The target is slr0328, a putative low molecular weight protein tyrosine phosphatase from Synechocystis.

Target sequence: MKLLFVCLGNICRSPAAENIMNAQIDQAGLGAKIVCDSAGTSSYHVGDSPDRRMTESLKKRGYRVQGRARQFFPEDFAEFDLILAMDGDNYRNILAQDPAGQYHHKVKMICDYTEKFGDREVPDPYYGGQAGFEHVIDLLEDACGNLLTSLGKELVN

Starting design, a 92-residue helical minibinder: MSYQEEVERLLRKIERERKYREYLARILDALDELAKEVEDPEFRARVEKLVRYFRRLYRRGYYEQLFNNIKEFMEVYRIYARFGPEKVPPGG

The site is mostly loops: the target's phosphate-binding motif from Cys7 to Arg13, the neighbouring stretches Ser42 to Asp48 and Asp124 to Tyr127, and a patch from Gln71 to Glu75. The binder meets it with its third and fourth helices and its C-terminal tail. All structures and binding outcomes here are computed predictions, not measurements. Each variant is compared with the parent sequence, the best design so far, and every replacement is in the binder.

## Variant 1

This variant has leucine in place of Gln65, arginine in place of Gly91 and aspartate in place of Gly92. Gln65, on helix 4, rests against target Phe73, while the two tail glycines make backbone hydrogen bonds to target His45 and Gly9.

Predicted binding is essentially unchanged, and the parent sequence stays. Leu65 adds contact with target Gln71, Arg91 lies against target Leu8 and Tyr127, and Asp92 enters the phosphate-binding loop to pair with target Arg13. Binder Glu72 loses its hydrogen bonds to target Ser43, which may offset these gains.

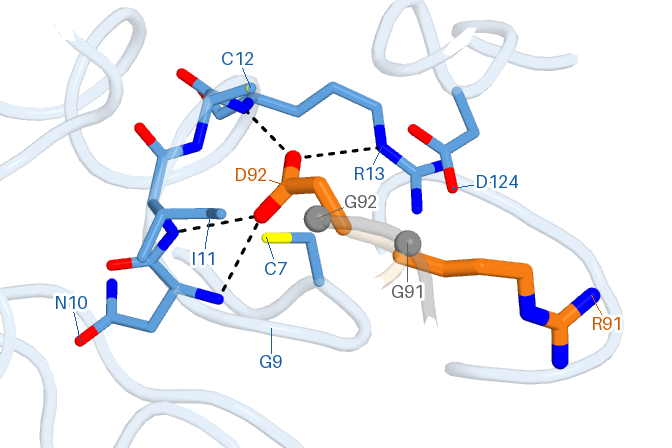
Aspartate in place of Gly92 and arginine in place of Gly91, with old residues gray, new ones orange and target residues, including Cys12, Arg13 and Asp124, blue. In every panel, a dashed line is a polar contact in that particular model; the discussion ignores those that don't recur across predictions.

## Variant 2

Next come tyrosine in place of Asn69, serine in place of Glu72 and tyrosine in place of the terminal Gly92. On helix 4, Asn69 touches target Ser43 and hydrogen-bonds to target Gln71, and Glu72 bonds to target Ser42 and Ser43.

Predicted affinity decreases sharply, and the binder can no longer be placed reliably. Disruption of the helix's polar contacts is a plausible cause, though the three replacements cannot be separated here.

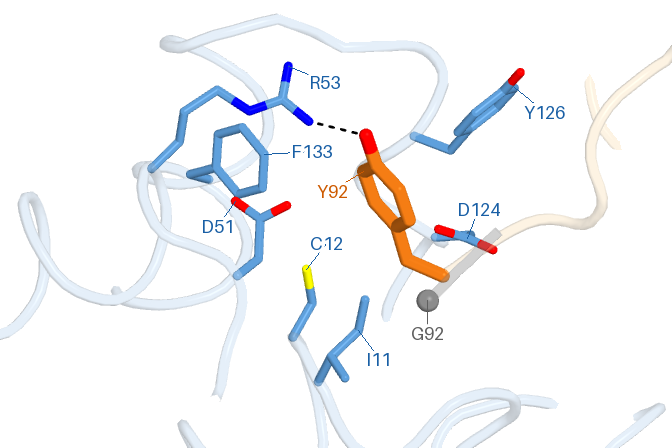
Tyrosine in place of Gly92, shown with target Ile11, Cys12, Asp124 and Tyr126.

## Variant 3

Here we have leucine in place of Arg26, aspartate in place of Asn69 and alanine in place of Pro90. Arg26, on helix 2, has no lasting target contact, Asn69 spans target Ser43 and Gln71, and Pro90 in the tail leans on target Tyr44.

Predicted binding is greatly reduced. Asp69 keeps the bond to target Gln71, but both it and binder Glu72 let go of target Ser43. Ala90 trades target Tyr44 for Tyr126, and Leu26 stays out of contact. A second carboxylate near Glu72 may unsettle the serine contacts.

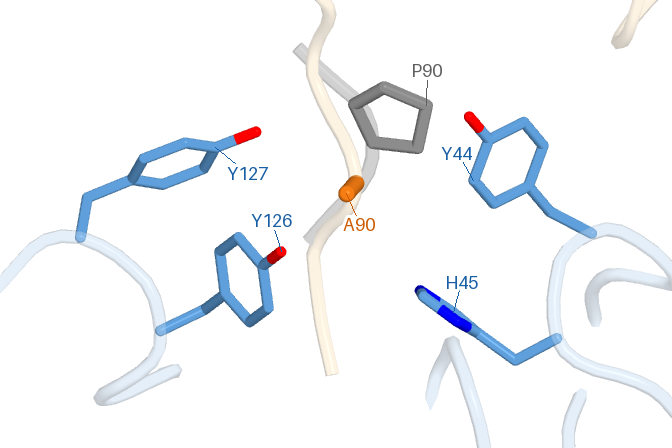
Alanine in place of Pro90, with target Tyr44, His45, Tyr126 and Tyr127.

## Variant 4

The tail receives arginine in place of Lys87, arginine in place of Pro90 and proline in place of Gly91. Lys87 has no regular partner, while the other two contact target Tyr44 and His45, respectively.

The combination is expected to hurt. Yet Arg90 adds hydrogen bonds to target Tyr126 and Tyr127, and Pro91 sits against target Leu8 and Tyr44, with Arg87 still free. The contacts do not explain the loss.

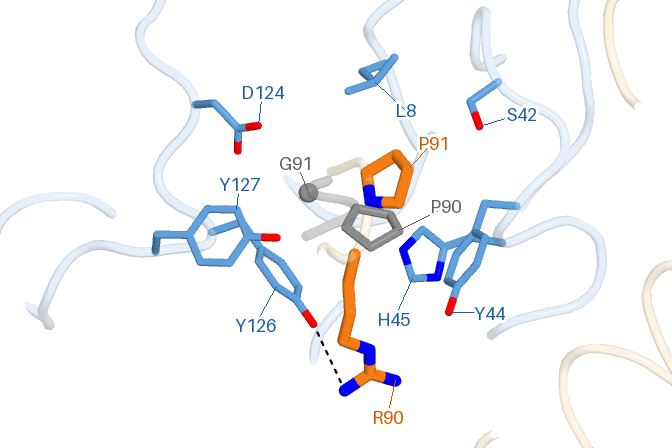
Proline in place of Gly91 and arginine in place of Pro90, with target Leu8, Tyr44 and Tyr126.

## Variant 5

The only replacement is valine in place of Pro90, the tail's contact with target Tyr44.

Predicted affinity holds about level, so the parent sequence is retained. Val90 keeps that contact, reaches target Tyr126 and makes backbone bonds to target His45 and Tyr127. Helix 4 meanwhile loses contacts with target Phe73 and Ser43, perhaps cancelling the benefit.

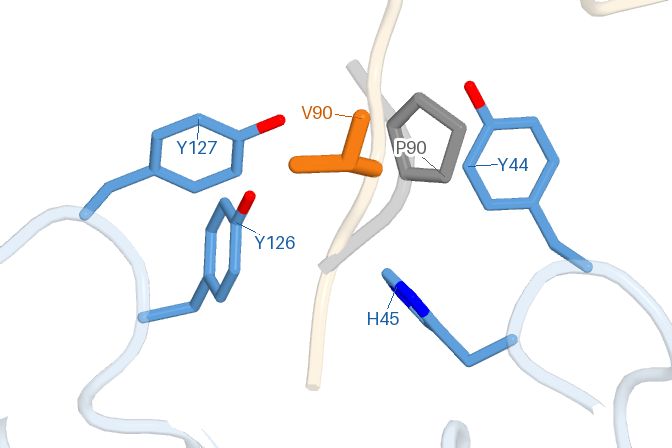
Valine in place of Pro90, with target Tyr44, His45, Tyr126 and Tyr127.

## Variant 6

This variant carries isoleucine in place of Lys49, lysine in place of Tyr62 and tryptophan in place of Pro90. Lys49, on helix 3, forms a salt bridge with target Asp48. Tyr62, in the following loop, hydrogen-bonds to target Glu75, and Pro90 touches target Tyr44.

Predicted binding is reduced. Lys62 pairs with target Glu75 and Trp90 covers target Tyr44 and Tyr126, but Ile49 only grazes target Val46, and helix 4 loses contacts with both target serines. The missing bridge to target Asp48 may contribute.

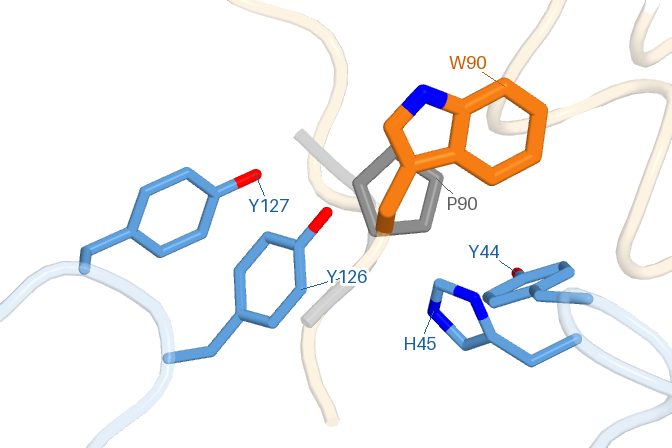
Tryptophan in place of Pro90, with target Tyr44, His45, Tyr126 and Tyr127.

## Variant 7

Now there is isoleucine in place of Val76, valine in place of Pro90 and aspartate in place of Gly92. Val76, on helix 4, and Pro90 both touch target Tyr44, while Gly92 offers only a backbone bond to target Gly9.

Predicted binding is improved, and this becomes the parent sequence. Ile76 stays on target Tyr44, and Val90 also reaches target His45, Tyr126 and Tyr127. Asp92 hydrogen-bonds along the phosphate-binding loop and forms a salt bridge with target Arg13. Its carboxylate probably stands in for phosphate, despite the like charge of target Asp124 nearby. However, both Asp92 and Val90 appear in earlier neutral variants, so the credit belongs to the combination.

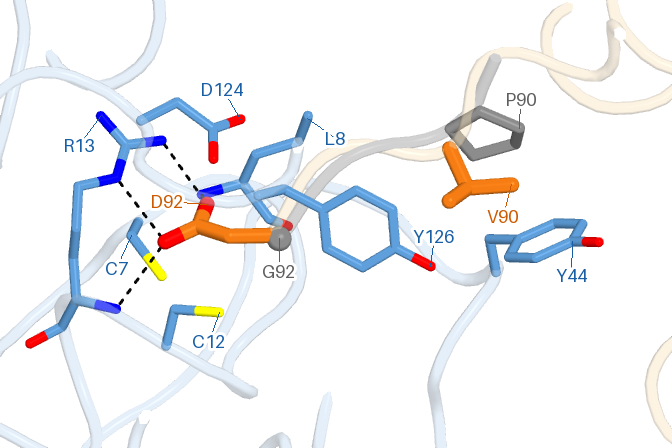
Aspartate in place of Gly92 and valine in place of Pro90, with target Cys12, Arg13, Tyr44 and Tyr126.

## Variant 8

Tyrosine in place of Asn69 now appears alone, at the position that contacts target Ser43 and Gln71.

Predicted affinity decreases steeply, with no dependable binding mode left. The ring probably cannot fit where the small amide lies, and this replacement could by itself account for variant 2.

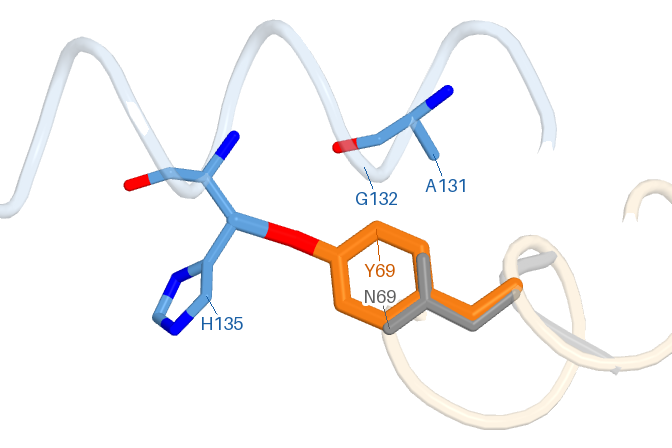
Tyrosine in place of Asn69, with the old binder overlaid on the new pose and target Ala131, Gly132 and His135 drawn.

## Variant 9

The replacements are leucine in place of Lys49, histidine in place of Tyr62 and leucine in place of Ile76. The old residues engage target Asp48, Glu75 and Tyr44, respectively.

Together they are expected to hurt binding. Leu76 still meets target Tyr44, but Leu49 and His62 merely brush target Val46 and Phe73. Losing partners for two target carboxylates is the likely cost.

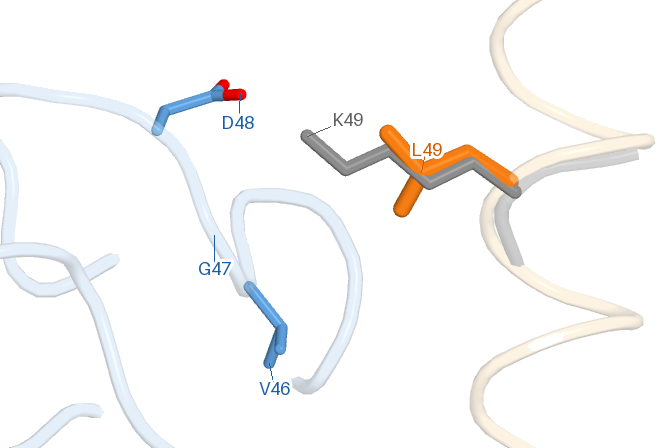
Leucine in place of Lys49, with target Val46, Gly47 and Asp48.

## Variant 10

This one has serine in place of Tyr53, alanine in place of Asn69 and asparagine in place of Glu72. Tyr53, on helix 3, lies across target Ser43 and Val46 and bonds to target Gln71. The other two supply hydrogen bonds to target Gln71, Ser42 and Ser43.

Predicted binding is severely reduced, and the binder's position becomes uncertain. All three side chains are shorter, so they presumably fall short of their former partners.

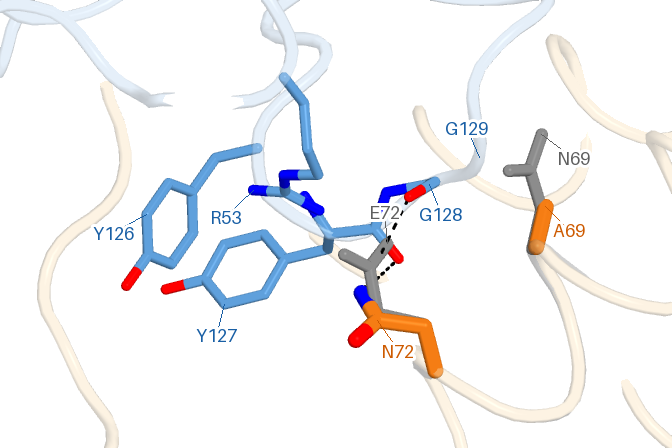
Asparagine in place of Glu72 and alanine in place of Asn69, with the old binder overlaid on the new pose and target Arg53, Tyr126 and Tyr127 drawn.

## Variant 11

Arginine in place of Gly91 returns on its own. The glycine holds target His45 through its backbone.

Predicted affinity increases slightly, and the arginine joins the parent sequence. It keeps the backbone bond and adds contact with target Leu8, without forming a salt bridge. Binder Asp92 gains bonds to target Leu8, Asn10 and Ile11, suggesting a better seated tail. A few contacts lapse, including that of binder Val90 with target Tyr44, which may limit the gain.

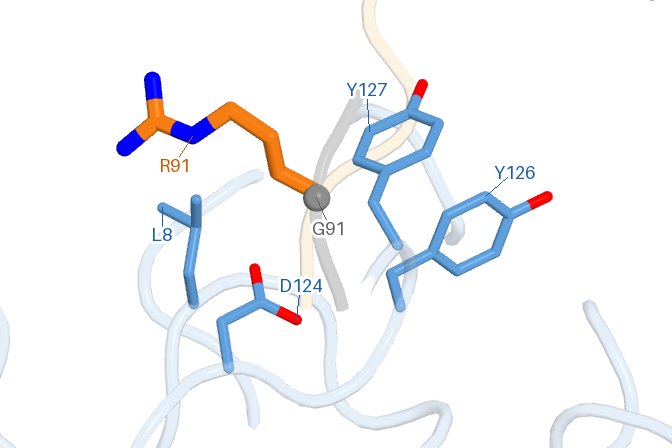
Arginine in place of Gly91, with target Leu8, Asp124, Tyr126 and Tyr127.

## Variant 12

Next are glutamine in place of Leu34, proline in place of Ile76 and phenylalanine in place of Asp92. Leu34, on helix 2, has no persistent target contact, Ile76 touches target Tyr44, and Asp92 occupies the phosphate-binding loop.

The result is a decrease in predicted affinity. Phe92 contacts target Ile11, Cys12, Tyr126 and Phe133, among others, but lacks the aspartate's salt bridge and side-chain hydrogen bonds. Packing may be a poor substitute for them. Pro76 still reaches target Tyr44, though it could also distort its helix.

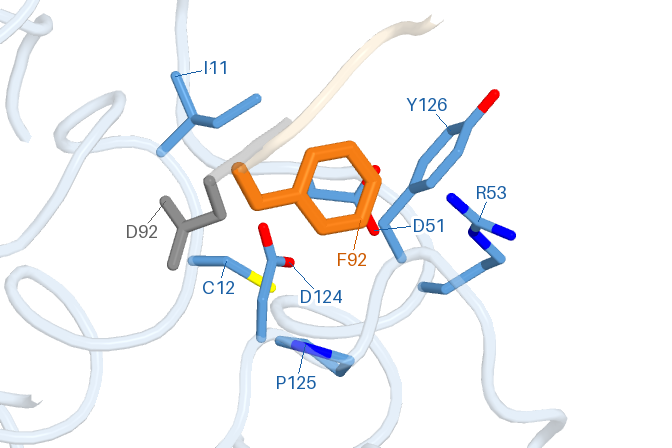
Phenylalanine in place of Asp92, with target Ile11, Cys12, Asp124 and Tyr126.

## Variant 13

Here the binder has histidine in place of Arg46, tryptophan in place of Val90 and methionine in place of Arg91. Arg46, on helix 3, holds target Tyr44 and pairs with target Asp48. Val90 contacts target Tyr126 and Tyr127, and Arg91 contacts target Leu8 and His45.

Predicted binding is reduced. His46 keeps target Tyr44 but loses the salt bridge. Trp90 reaches target Ile11 and Asp51 while giving up the backbone bond to target Tyr127. Either loss could matter, whereas Met91 preserves the arginine's contacts.

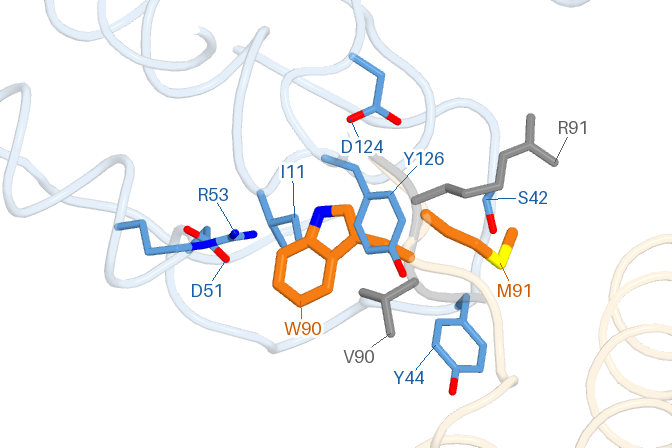
Methionine in place of Arg91 and tryptophan in place of Val90, with target Ile11, Tyr44, Asp51 and Tyr126.

## Variant 14

Helix 3 receives methionine in place of Lys49, methionine in place of Tyr53 and glutamine in place of Leu57. Their partners include target Asp48, Gln71 and Phe73, respectively.

This set is expected to hurt badly. Met49 loses the salt bridge, and Met53 still covers target Ser43 and Val46 but lacks the hydroxyl that bonds to target Gln71. Gln57 makes its own bond to that residue, and binder Arg60 pairs with target Glu75, but these apparently do not compensate.

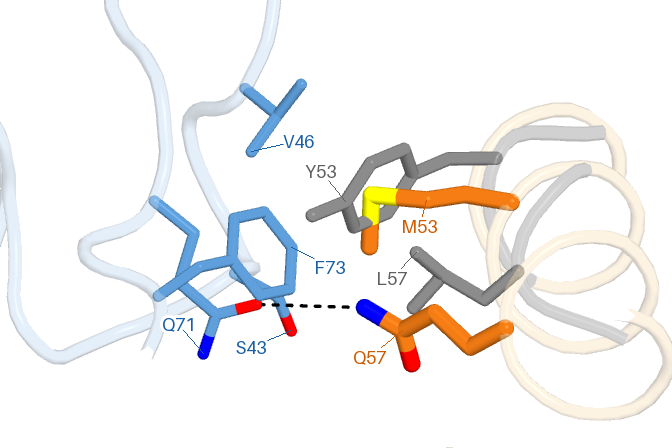
Methionine in place of Tyr53 and glutamine in place of Leu57, with target Ser43, Val46, Gln71 and Phe73.

## Variant 15

This variant has glutamate in place of Asp32, glutamine in place of Phe54 and leucine in place of Gln65. Asp32, on helix 2, has no regular target partner, Phe54 on helix 3 skims target Ser43, and Gln65 rests on target Phe73.

Predicted affinity increases, and all three are kept. Gln54 hydrogen-bonds to target Ser43, Leu65 lies against target Gln71 and Phe73, and Glu32 remains unengaged. An amide beside a hydroxyl and a leucine beside an aromatic ring are both plausible gains, but neither is tested alone.

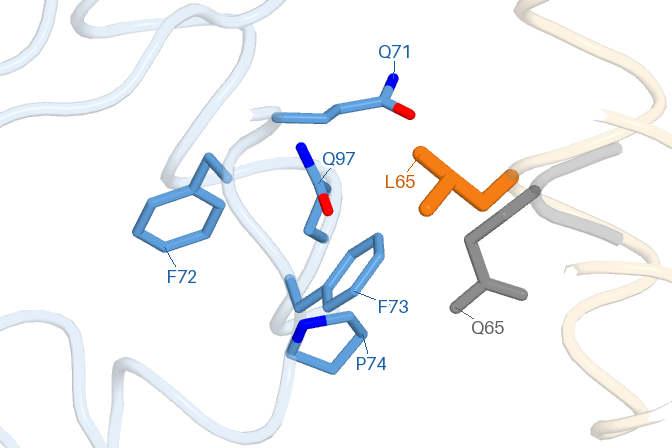
Leucine in place of Gln65, with target Gln71, Phe73 and Gln97.

## The final design and what the predictions favor

Variant 15 is the best overall, with predicted binding greatly improved over the start. It carries Glu32, Gln54, Leu65, Ile76, Val90, Arg91 and Asp92.

Final sequence: MSYQEEVERLLRKIERERKYREYLARILDALEELAKEVEDPEFRARVEKLVRYQRRLYRRGYYELLFNNIKEFMEIYRIYARFGPEKVPVRD

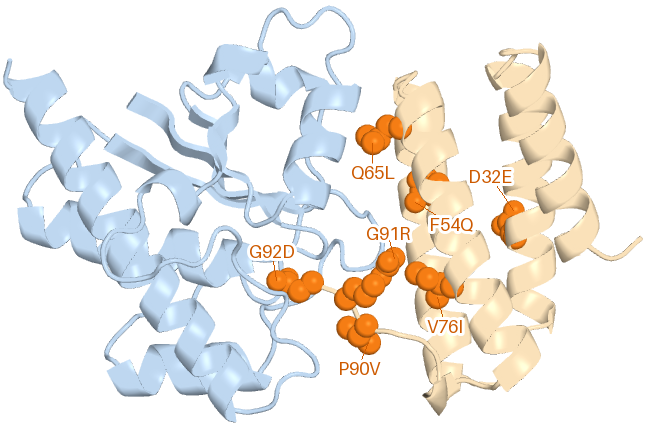
The final complex, with the target pale blue, the binder pale orange and side chains that differ from the start as orange spheres.

The predictions favor a closely fitted polar centre, with binder Tyr53, Gln54, Asn69 and Glu72 hydrogen-bonding to target Ser42, Ser43 and Gln71. Around it, they favor aliphatic side chains against aromatic rings: binder Leu50 and Ile76 on target Tyr44, and binder Leu57 and Leu65 on target Phe73. Positive charges at binder positions 46 and 49 meet target Asp48, and binder Tyr62 bonds to target Glu75. The preferred tail has a compact valine at 90, arginine at 91 and an aspartate at 92 in the phosphate pocket.

The clearest thing to avoid is a bulky ring at binder position 69, and every large predicted loss involves replacing Asn69 or Tyr53. Hydrophobic residues at 49, tryptophan at 90 and aromatics at 92 also look unfavorable, although that evidence comes only from combined replacements.